# Designing a minibinder against an insect thiol reductase

## The starting interface

The starting design is a 63-residue minibinder that lays two helices against gamma interferon inducible lysosomal thiol reductase from Polypedilum vanderplanki.

Target: MFLKFSLIFFLTFLKISEGILKVDIFLESECKSSKQFLQEQIKPNYEQIKGDVLLTFVPFGKSHSITNTSGIFFECQHGHFECHNNIFLSCALNLITESDLRTQFMICAMDYSTPLNHCASEVGLKIREVHECAESNDGIELQLENEKKTTPIIEMSGHVPTIVFNEIYDKNDDEKAFMNFLEIVKEKI

Starting design: MSKEELFDYILEPLDEFVANFDDDEESEERLDQFFELLHLVRQADSPEERREVYKLFRDVASN

Computed backbone of the complex, before any changes:
């Protein structure tokens, strides 16, 4: 009786877990359209949908890595300032274990009116640890991983931000997500 | 100076400060001041605004 009852609860739990919608958001820290998406589509709708989605933020965009005799560097669409902020965002996201807090951090960081150290503090991060990551090989490795994930997606979409559902790029889904994120999420859950 | 040049001027001493960080309240407050300066660089759209941020940076770096 206990074994059969536990199996029924386990199978029910697995079915609920399969209902989680995965959303990858490929962005750039200084991109106005990335800011617009976070502020106009994520922020006002997130509380309604947070139980149904897993959001993953990938701050890299149209950047690329350069390797020379001095090491690994990045070139970013909006200059060296964006390269630093992309790494900072990636380091912060890597240090945050809760998906909800990662989303709250990104909403704050992409507001532009709030200092990044304030955004980190609001989710329980120490800004020194985020900066140390950003200035270390860990930050470089995070961005190399983001490049590997981002480059093939941006090659297909041609723009930033790009929104991907369940790891399958679809142009119509991407466009709808940018224009009405709540609607496309409701269609897919 | 450009936004990029100002950013780099602030980032370099911030990196040195973090590398030699003393784990006390004064060091935490100065660290916050560095990040407030980086935020002001993000907001500084004119040469005049950037000069004002540079003046504030000199105060943080010298104290």
């Amino acid at each position: 009786m206990f074994l059969k009852f536990s199996l029924i609860f386990f199978l029910t739990f697995l079915k609920i877990s399969e209902g989680i919608l995965k959303v990858d958001i490929f962005l750039e820290s200084e991109c106005k359209s990335s800011k617009q998406f976070l502020q106009e589509q994520i922020k006002p709708n997130y509380e309604q949908i947070k139980g149904d989605v897993l959001l993953t933020f990938v701050p890299f965009g149209k950047s690329h890595s350069i390797t020379n005799t001095s090491g690994i560097f990045f070139e970013c669409q909006h200059g060296h300032f964006e390269c630093h902020n992309n790494i900072f965002l990636s380091c912060a996201l890597n240090l945050i274990t809760e998906s909800d807090l990662r989303t709250q951090f990104m909403i704050c960081a992409m507001d532009y009116s709030t200092p990044l150290n304030h955004c980190a503090s609001e989710v329980g991060l120490k800004i020194r640890e985020v900066h140390e990551c950003a200035e270390s090989n860990d930050g470089i490795e995070l961005q190399l991983e983001n490049e590997k994930k981002t480059t093939p997606i941006i090659e297909m979409s041609g723009h930033v931000p790009t929104i991907v559902f369940n790891e399958i790029y679809d142009k119509n889904d991407d466009e709808k997500a940018f224009m009405n994120f709540l609607e496309i999420v409701k269609e897919k859950i | 100076m450009s936004k990029e040049e100002l950013f780099d001027y602030i980032l370099e001493p911030l990196d040195e400060f973090v590398a030699n960080f003393d784990d006390d309240e004064e060091s935490e407050e100065r660290l916050d001041q560095f990040f407030e300066l980086l935020h002001l660089v993000r907001q500084a759209d004119s040469p005049e605004e950037r000069r004002e941020v540079y003046k504030l940076f000199r105060d943080v770096a010298s104290n």

Binder helix 1 runs from the target's G79, H80 and F81, past H84, to H131 and E135. Helix 2 covers target I127 and N117, follows the Y112–P115 loop and reaches E30.

Every structure and binding effect here is a model's prediction, with no experiment behind it. Each candidate is built from and compared with the reference, the best design so far. Mutations are always in the binder.

## Both helices and the target's loops

What does E4D/E36M/H39E do? E4 meets target G79 and H80, E36 rests against P115, and H39 lies along S113–P115.

Result: Predicted binding is weaker. D4 keeps the old contacts, but M36 only grazes target P115 and E39 retains just S113. Reduced coverage of this loop may contribute, though no mutation is isolated.

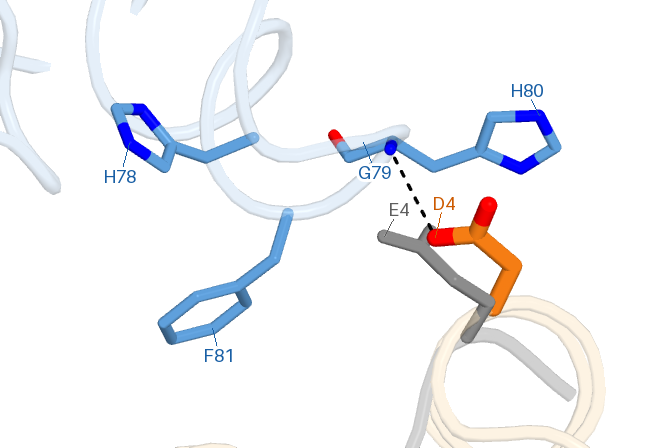
E4D beside target H78–F81, with the old side chain gray, the new one orange and target residues blue. These views use one predicted model apiece and draw its polar contacts as dashes; a bond that most other predictions lack is treated as absent in the text.

How does F7R/E36Q/Q43R fare? F7 lies against target F81 and H84, E36 touches P115, and Q43 hydrogen-bonds to the Y112 backbone.

Result: It is expected to be a much weaker binder. R7 finds no lasting partner, Q36 and R43 only brush the target, and binder D8 loses its hydrogen bond. Replacing a ring with a charge at an aromatic patch is one plausible cause.

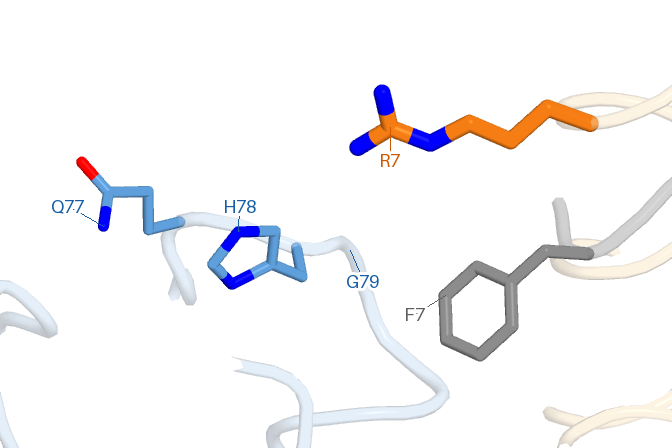
F7R near target Q77, H78 and G79, with the old binder overlaid on the new pose.

What happens with R42V? R42 forms a salt bridge with target E30, hydrogen-bonds to the S29 and A109 backbones, and touches F81 and Y112.

Result: Predicted binding is far weaker, and the binder cannot be placed reliably. Valine presumably lacks the reach, charge and hydrogen-bond donors this site needs.

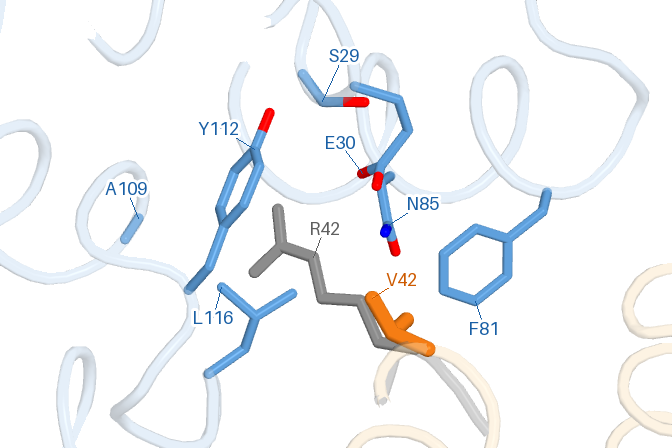
R42V overlaid on the earlier pose, near target S29, E30, A109 and Y112.

What about D8Y/V18A/L38S? D8 hydrogen-bonds to target H80, V18 rests against H131 and E132, and L38 skims F81.

Result: A much weaker binder is expected, with no dependable placement. Shrinking V18 and L38 removes nonpolar surface, which could affect the interface or the fold, but the mutations cannot be separated.

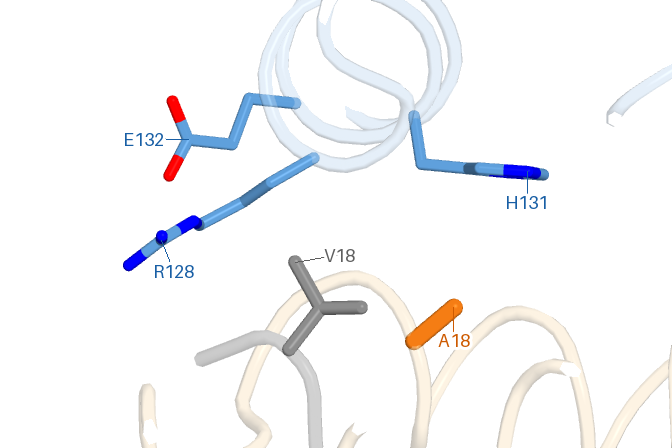
V18A beside target R128, H131 and E132.

How does D8L/E36Y/H39I compare? The original residues meet target H80, P115 and the S113–P115 stretch, respectively.

Result: Predicted binding is about the same, so the reference stays. L8 leans on target H80, Y36 hardly reaches P115, and I39 covers the same stretch as histidine. Covering that loop may matter more than having a ring there.

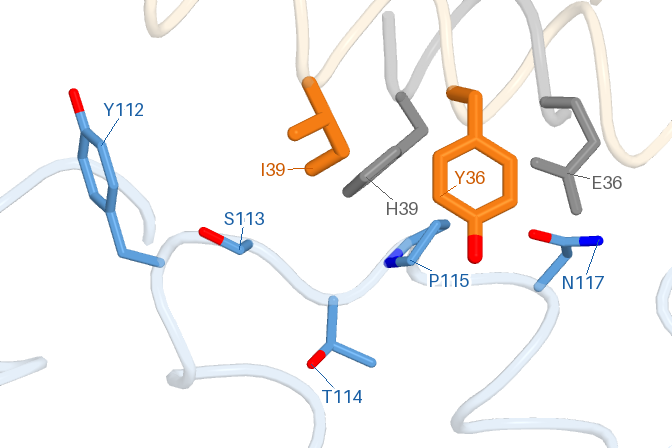
H39I and E36Y beside target Y112–P115 and N117.

## Helix 1 and the target's histidines

What does F7I do? The ring of F7 contacts target F81 and H84.

Result: Predicted binding is much weaker, and the binder's position becomes uncertain. Isoleucine is also hydrophobic, so the broad, flat shape of the ring probably matters.

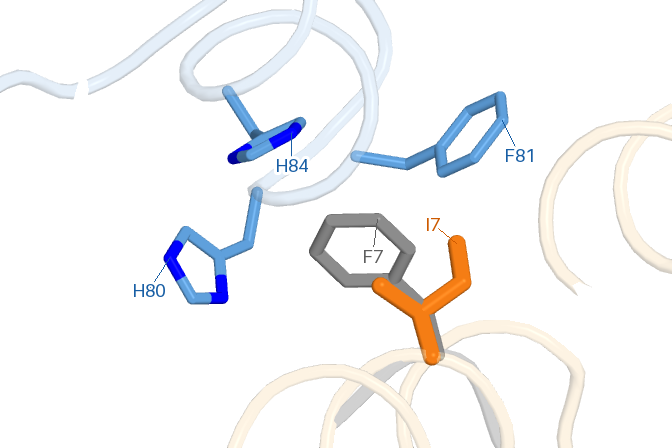
F7I overlaid on the earlier pose, beside target H80, F81 and H84.

What follows from D8V? D8 makes a hydrogen bond to target H80.

Result: Expected binding is essentially unchanged, and the mutation is not kept. V8 has no consistent target contact, while binder E4 picks up a hydrogen bond to H80. The D8 bond appears dispensable.

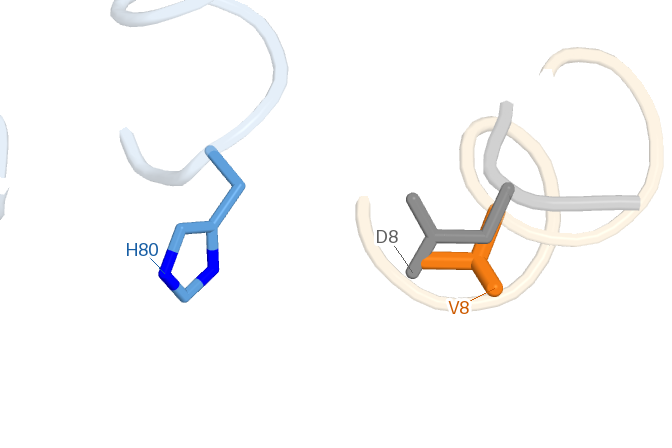
D8V beside target H80.

How does E4F fare? E4 touches target G79 and H80 and hydrogen-bonds to the H80 backbone.

Result: The candidate is expected to be a weaker binder. F4 lies against target H78 and G79, and the hydrogen bond is gone. Nonpolar contact seems a poor substitute for pairing with this backbone.

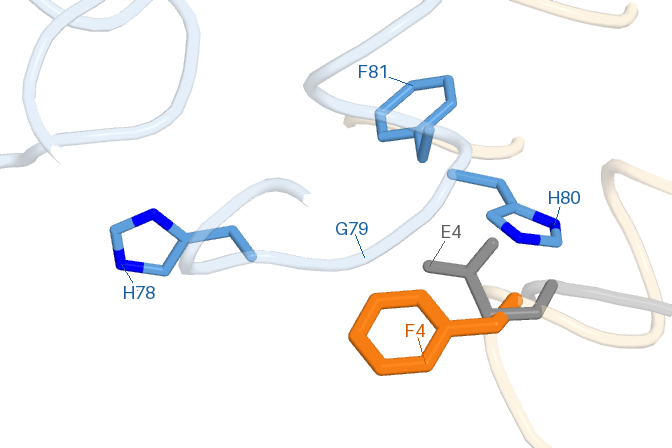
E4F beside target H78–F81.

What happens with L14D? L14 rests against target H131.

Result: Predicted binding is far weaker, and no trustworthy complex emerges. A carboxylate is probably costly to bury where leucine sat.

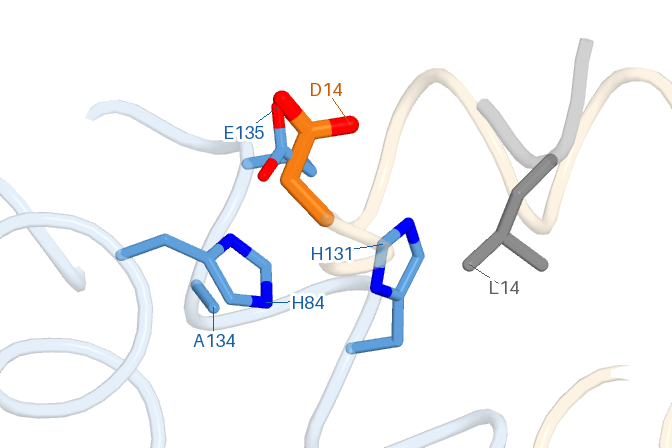
L14D overlaid on the earlier pose, near target H84, H131, A134 and E135.

What does E4N do? Again the residue replaced is the glutamate that meets target G79 and the H80 backbone.

Result: Predicted binding is stronger, and this candidate becomes the reference. N4 hydrogen-bonds to the backbones of target H80 and F81, and binder K3 now touches F81. A short, neutral amide seems to fit the start of this target helix, where backbone groups are typically free to pair.

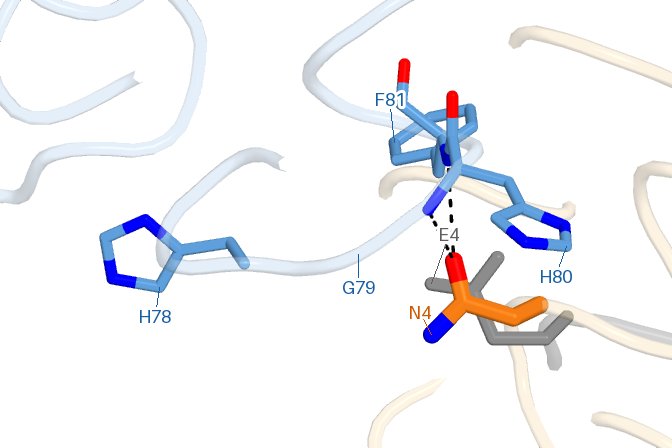
E4N beside target H78–F81.

## Across the two-helix face

How does D15Y/F21Y/H39L compare? D15 hydrogen-bonds to target H131 near the like-charged E135, F21 lies against R128, and H39 follows S113–P115.

Result: It is expected to be a much weaker binder. The binder settles elsewhere, with Y15 and Y21 grazing target T12 and K4, and L39 lacking a regular partner. The contacts do not reveal which mutation drives the move.

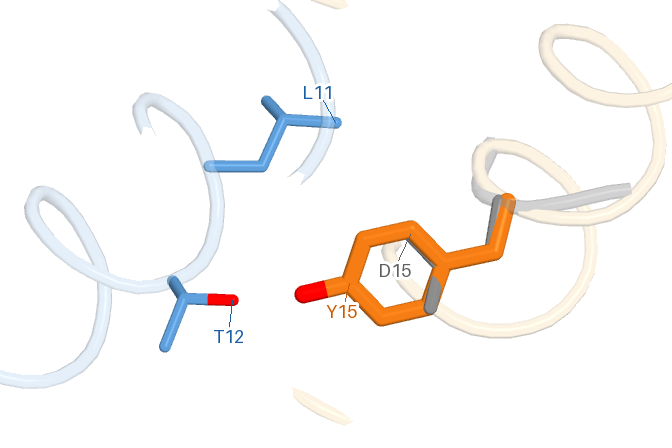
D15Y near target L11 and T12, with the old binder overlaid on the new pose.

What about N4R/D15P/R42S? N4 bonds to the target's H80 and F81 backbones, D15 to H131, and R42 to S29, E30 and A109.

Result: Predicted binding is far weaker, with no credible placement. Losing R42 might suffice, as with valine, but the N4 amide also goes and proline may distort helix 1.

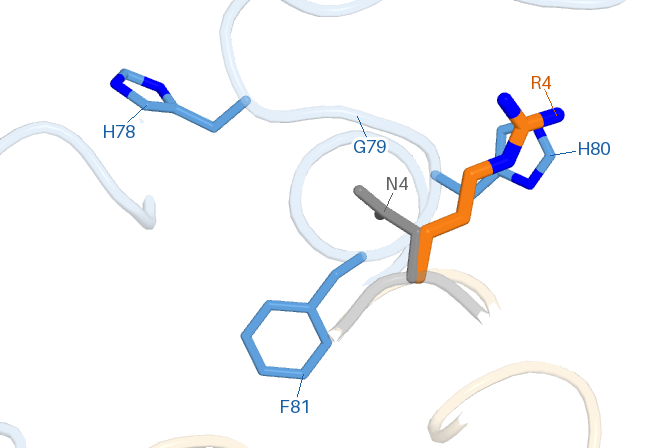
N4R overlaid on the earlier pose, beside target H78–F81.

What does F7V/L11Y/E36D do? F7 contacts target F81 and H84, L11 touches H84, and E36 now only skims P115.

Result: Predicted binding holds roughly level, leaving the reference in place. V7 keeps target F81, Y11 spans H84 and H131, and D36 remains peripheral. Given the F7I result, the new ring at 11 may compensate for the one lost at 7, though this is not tested separately.

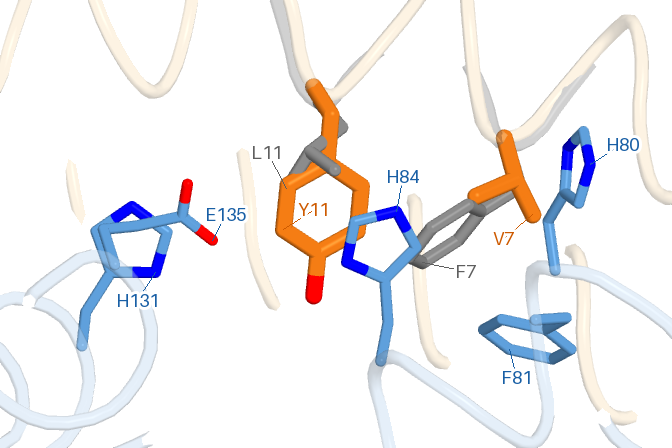
L11Y and F7V near target F81, H84 and H131.

How does L14E fare? L14 makes nonpolar contact with target H131.

Result: A far weaker binder is expected, and its placement is unresolved. Glutamate does as poorly as the shorter aspartate, suggesting that the trouble is charge or lost hydrophobicity rather than length.

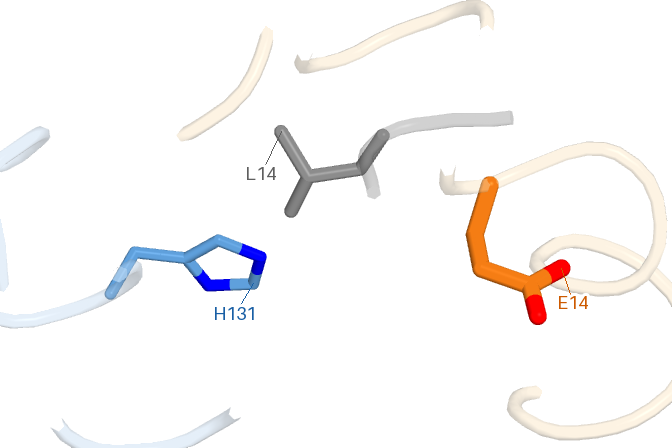
L14E overlaid on the earlier pose, beside target H131.

## Around target N117, H131 and F81

What happens with D32H/F35R/R42Y? D32 hydrogen-bonds to target N117, F35 sits among F88, N117, I127 and H131, and R42 pairs with E30.

Result: Predicted binding is much weaker, without a reliable arrangement of the two chains. Removing R42 or putting a charge into the largely nonpolar site of F35 could each be responsible.

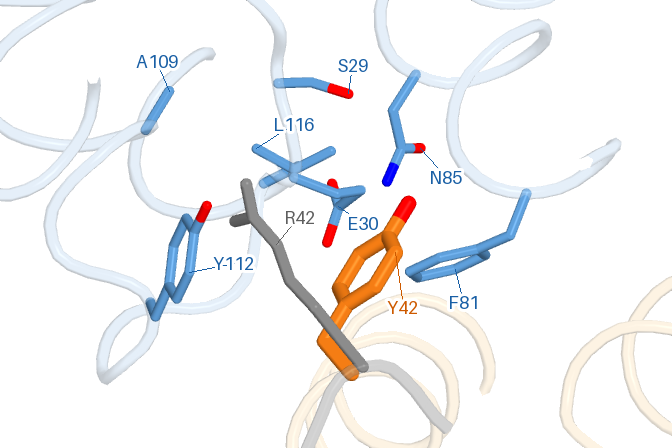
R42Y overlaid on the earlier pose, near target S29, E30, A109 and Y112.

What does D32N do by itself? D32 is the hydrogen-bond partner of target N117.

Result: Expected binding hardly changes, and the reference stands. N32 makes the same bond, so the negative charge appears unnecessary.

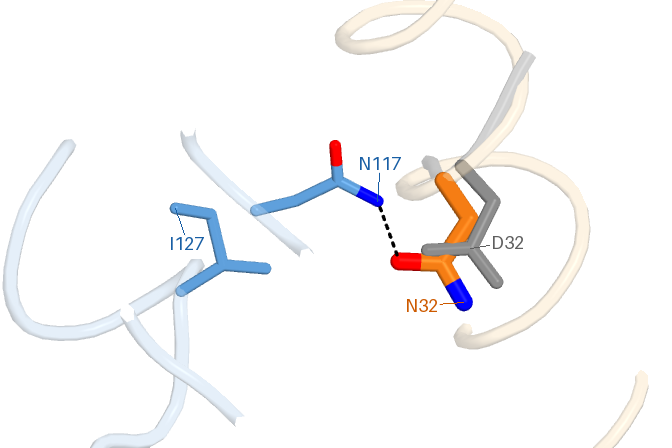
D32N beside target N117 and I127.

How does L31I/D32N/F35Y compare? L31 touches target I127 and R128, D32 bonds to N117, and F35 nestles among F88, N117, I127 and H131.

Result: It is expected to be a stronger binder and becomes the reference. The new residues keep the old contacts, and Y35 adds a hydrogen bond to target H131. The binder's V18 and F21 backbones now bond to target R128, and binder D23 forms a salt bridge with K126. Since D32N alone is neutral, the tyrosine hydroxyl is a plausible contributor, but it cannot be separated from L31I.

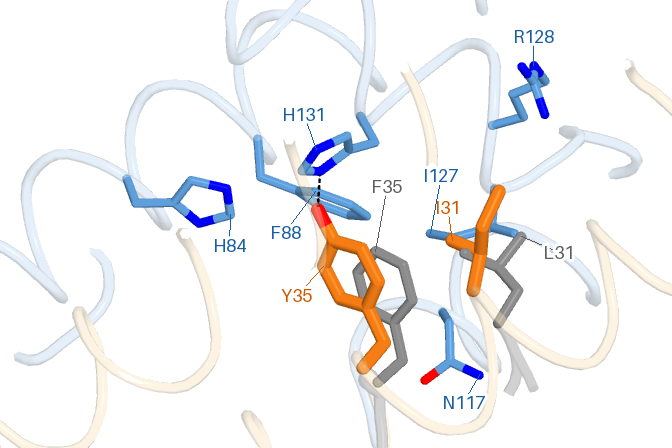
F35Y and L31I among target F88, N117, I127, R128 and H131.

What follows from F7Q? F7 still lies against target F81 and H84.

Result: Predicted binding is much weaker. Q7 touches only target F81, and the distant salt bridge from binder D23 disappears. With L11 unchanged, a flexible polar chain apparently cannot replace the ring.

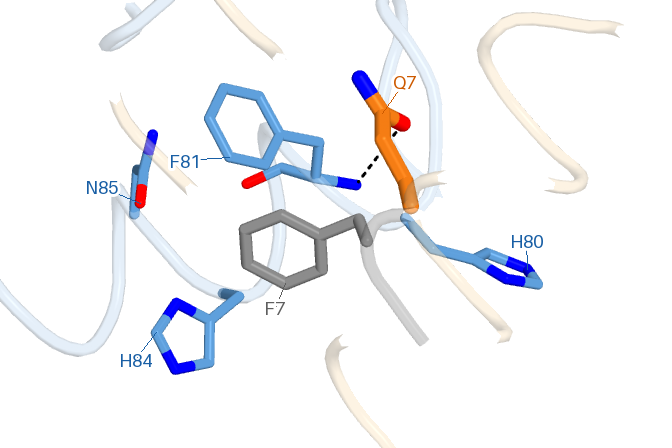
F7Q beside target H80, F81, H84 and N85.

## What this target wants

The best design carries E4N/L31I/D32N/F35Y. Its interface is modelled with confidence, and its predicted binding is far stronger than that of the start.

Final design: MSKNELFDYILEPLDEFVANFDDDEESEERINQFYELLHLVRQADSPEERREVYKLFRDVASN

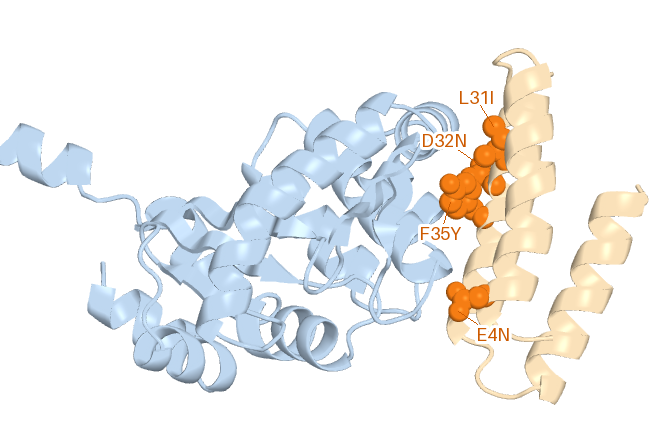
The final complex, with the target pale blue, the binder pale orange and the side chains that differ from the start as orange spheres.

On binder helix 1, the predictions favor asparagine at 4 for the target's H80 and F81 backbones, phenylalanine at 7 against F81 and H84, and leucine at 14 against H131. A smaller residue at 7 is tolerated only in a candidate that also has tyrosine at 11.

On helix 2, they favor arginine at 42 to reach target E30 and nearby backbone groups. They also favor isoleucine at 31, asparagine at 32 and tyrosine at 35 as a set, facing target I127, N117 and H131, although aspartate at 32 does equally well when tested alone. Position 39 seems to need a side chain that covers target S113–P115, while 8 and 36 look more forgiving.

The predictions argue against acids at 14, phenylalanine at 4, removing the ring at 7 on its own, and replacing R42.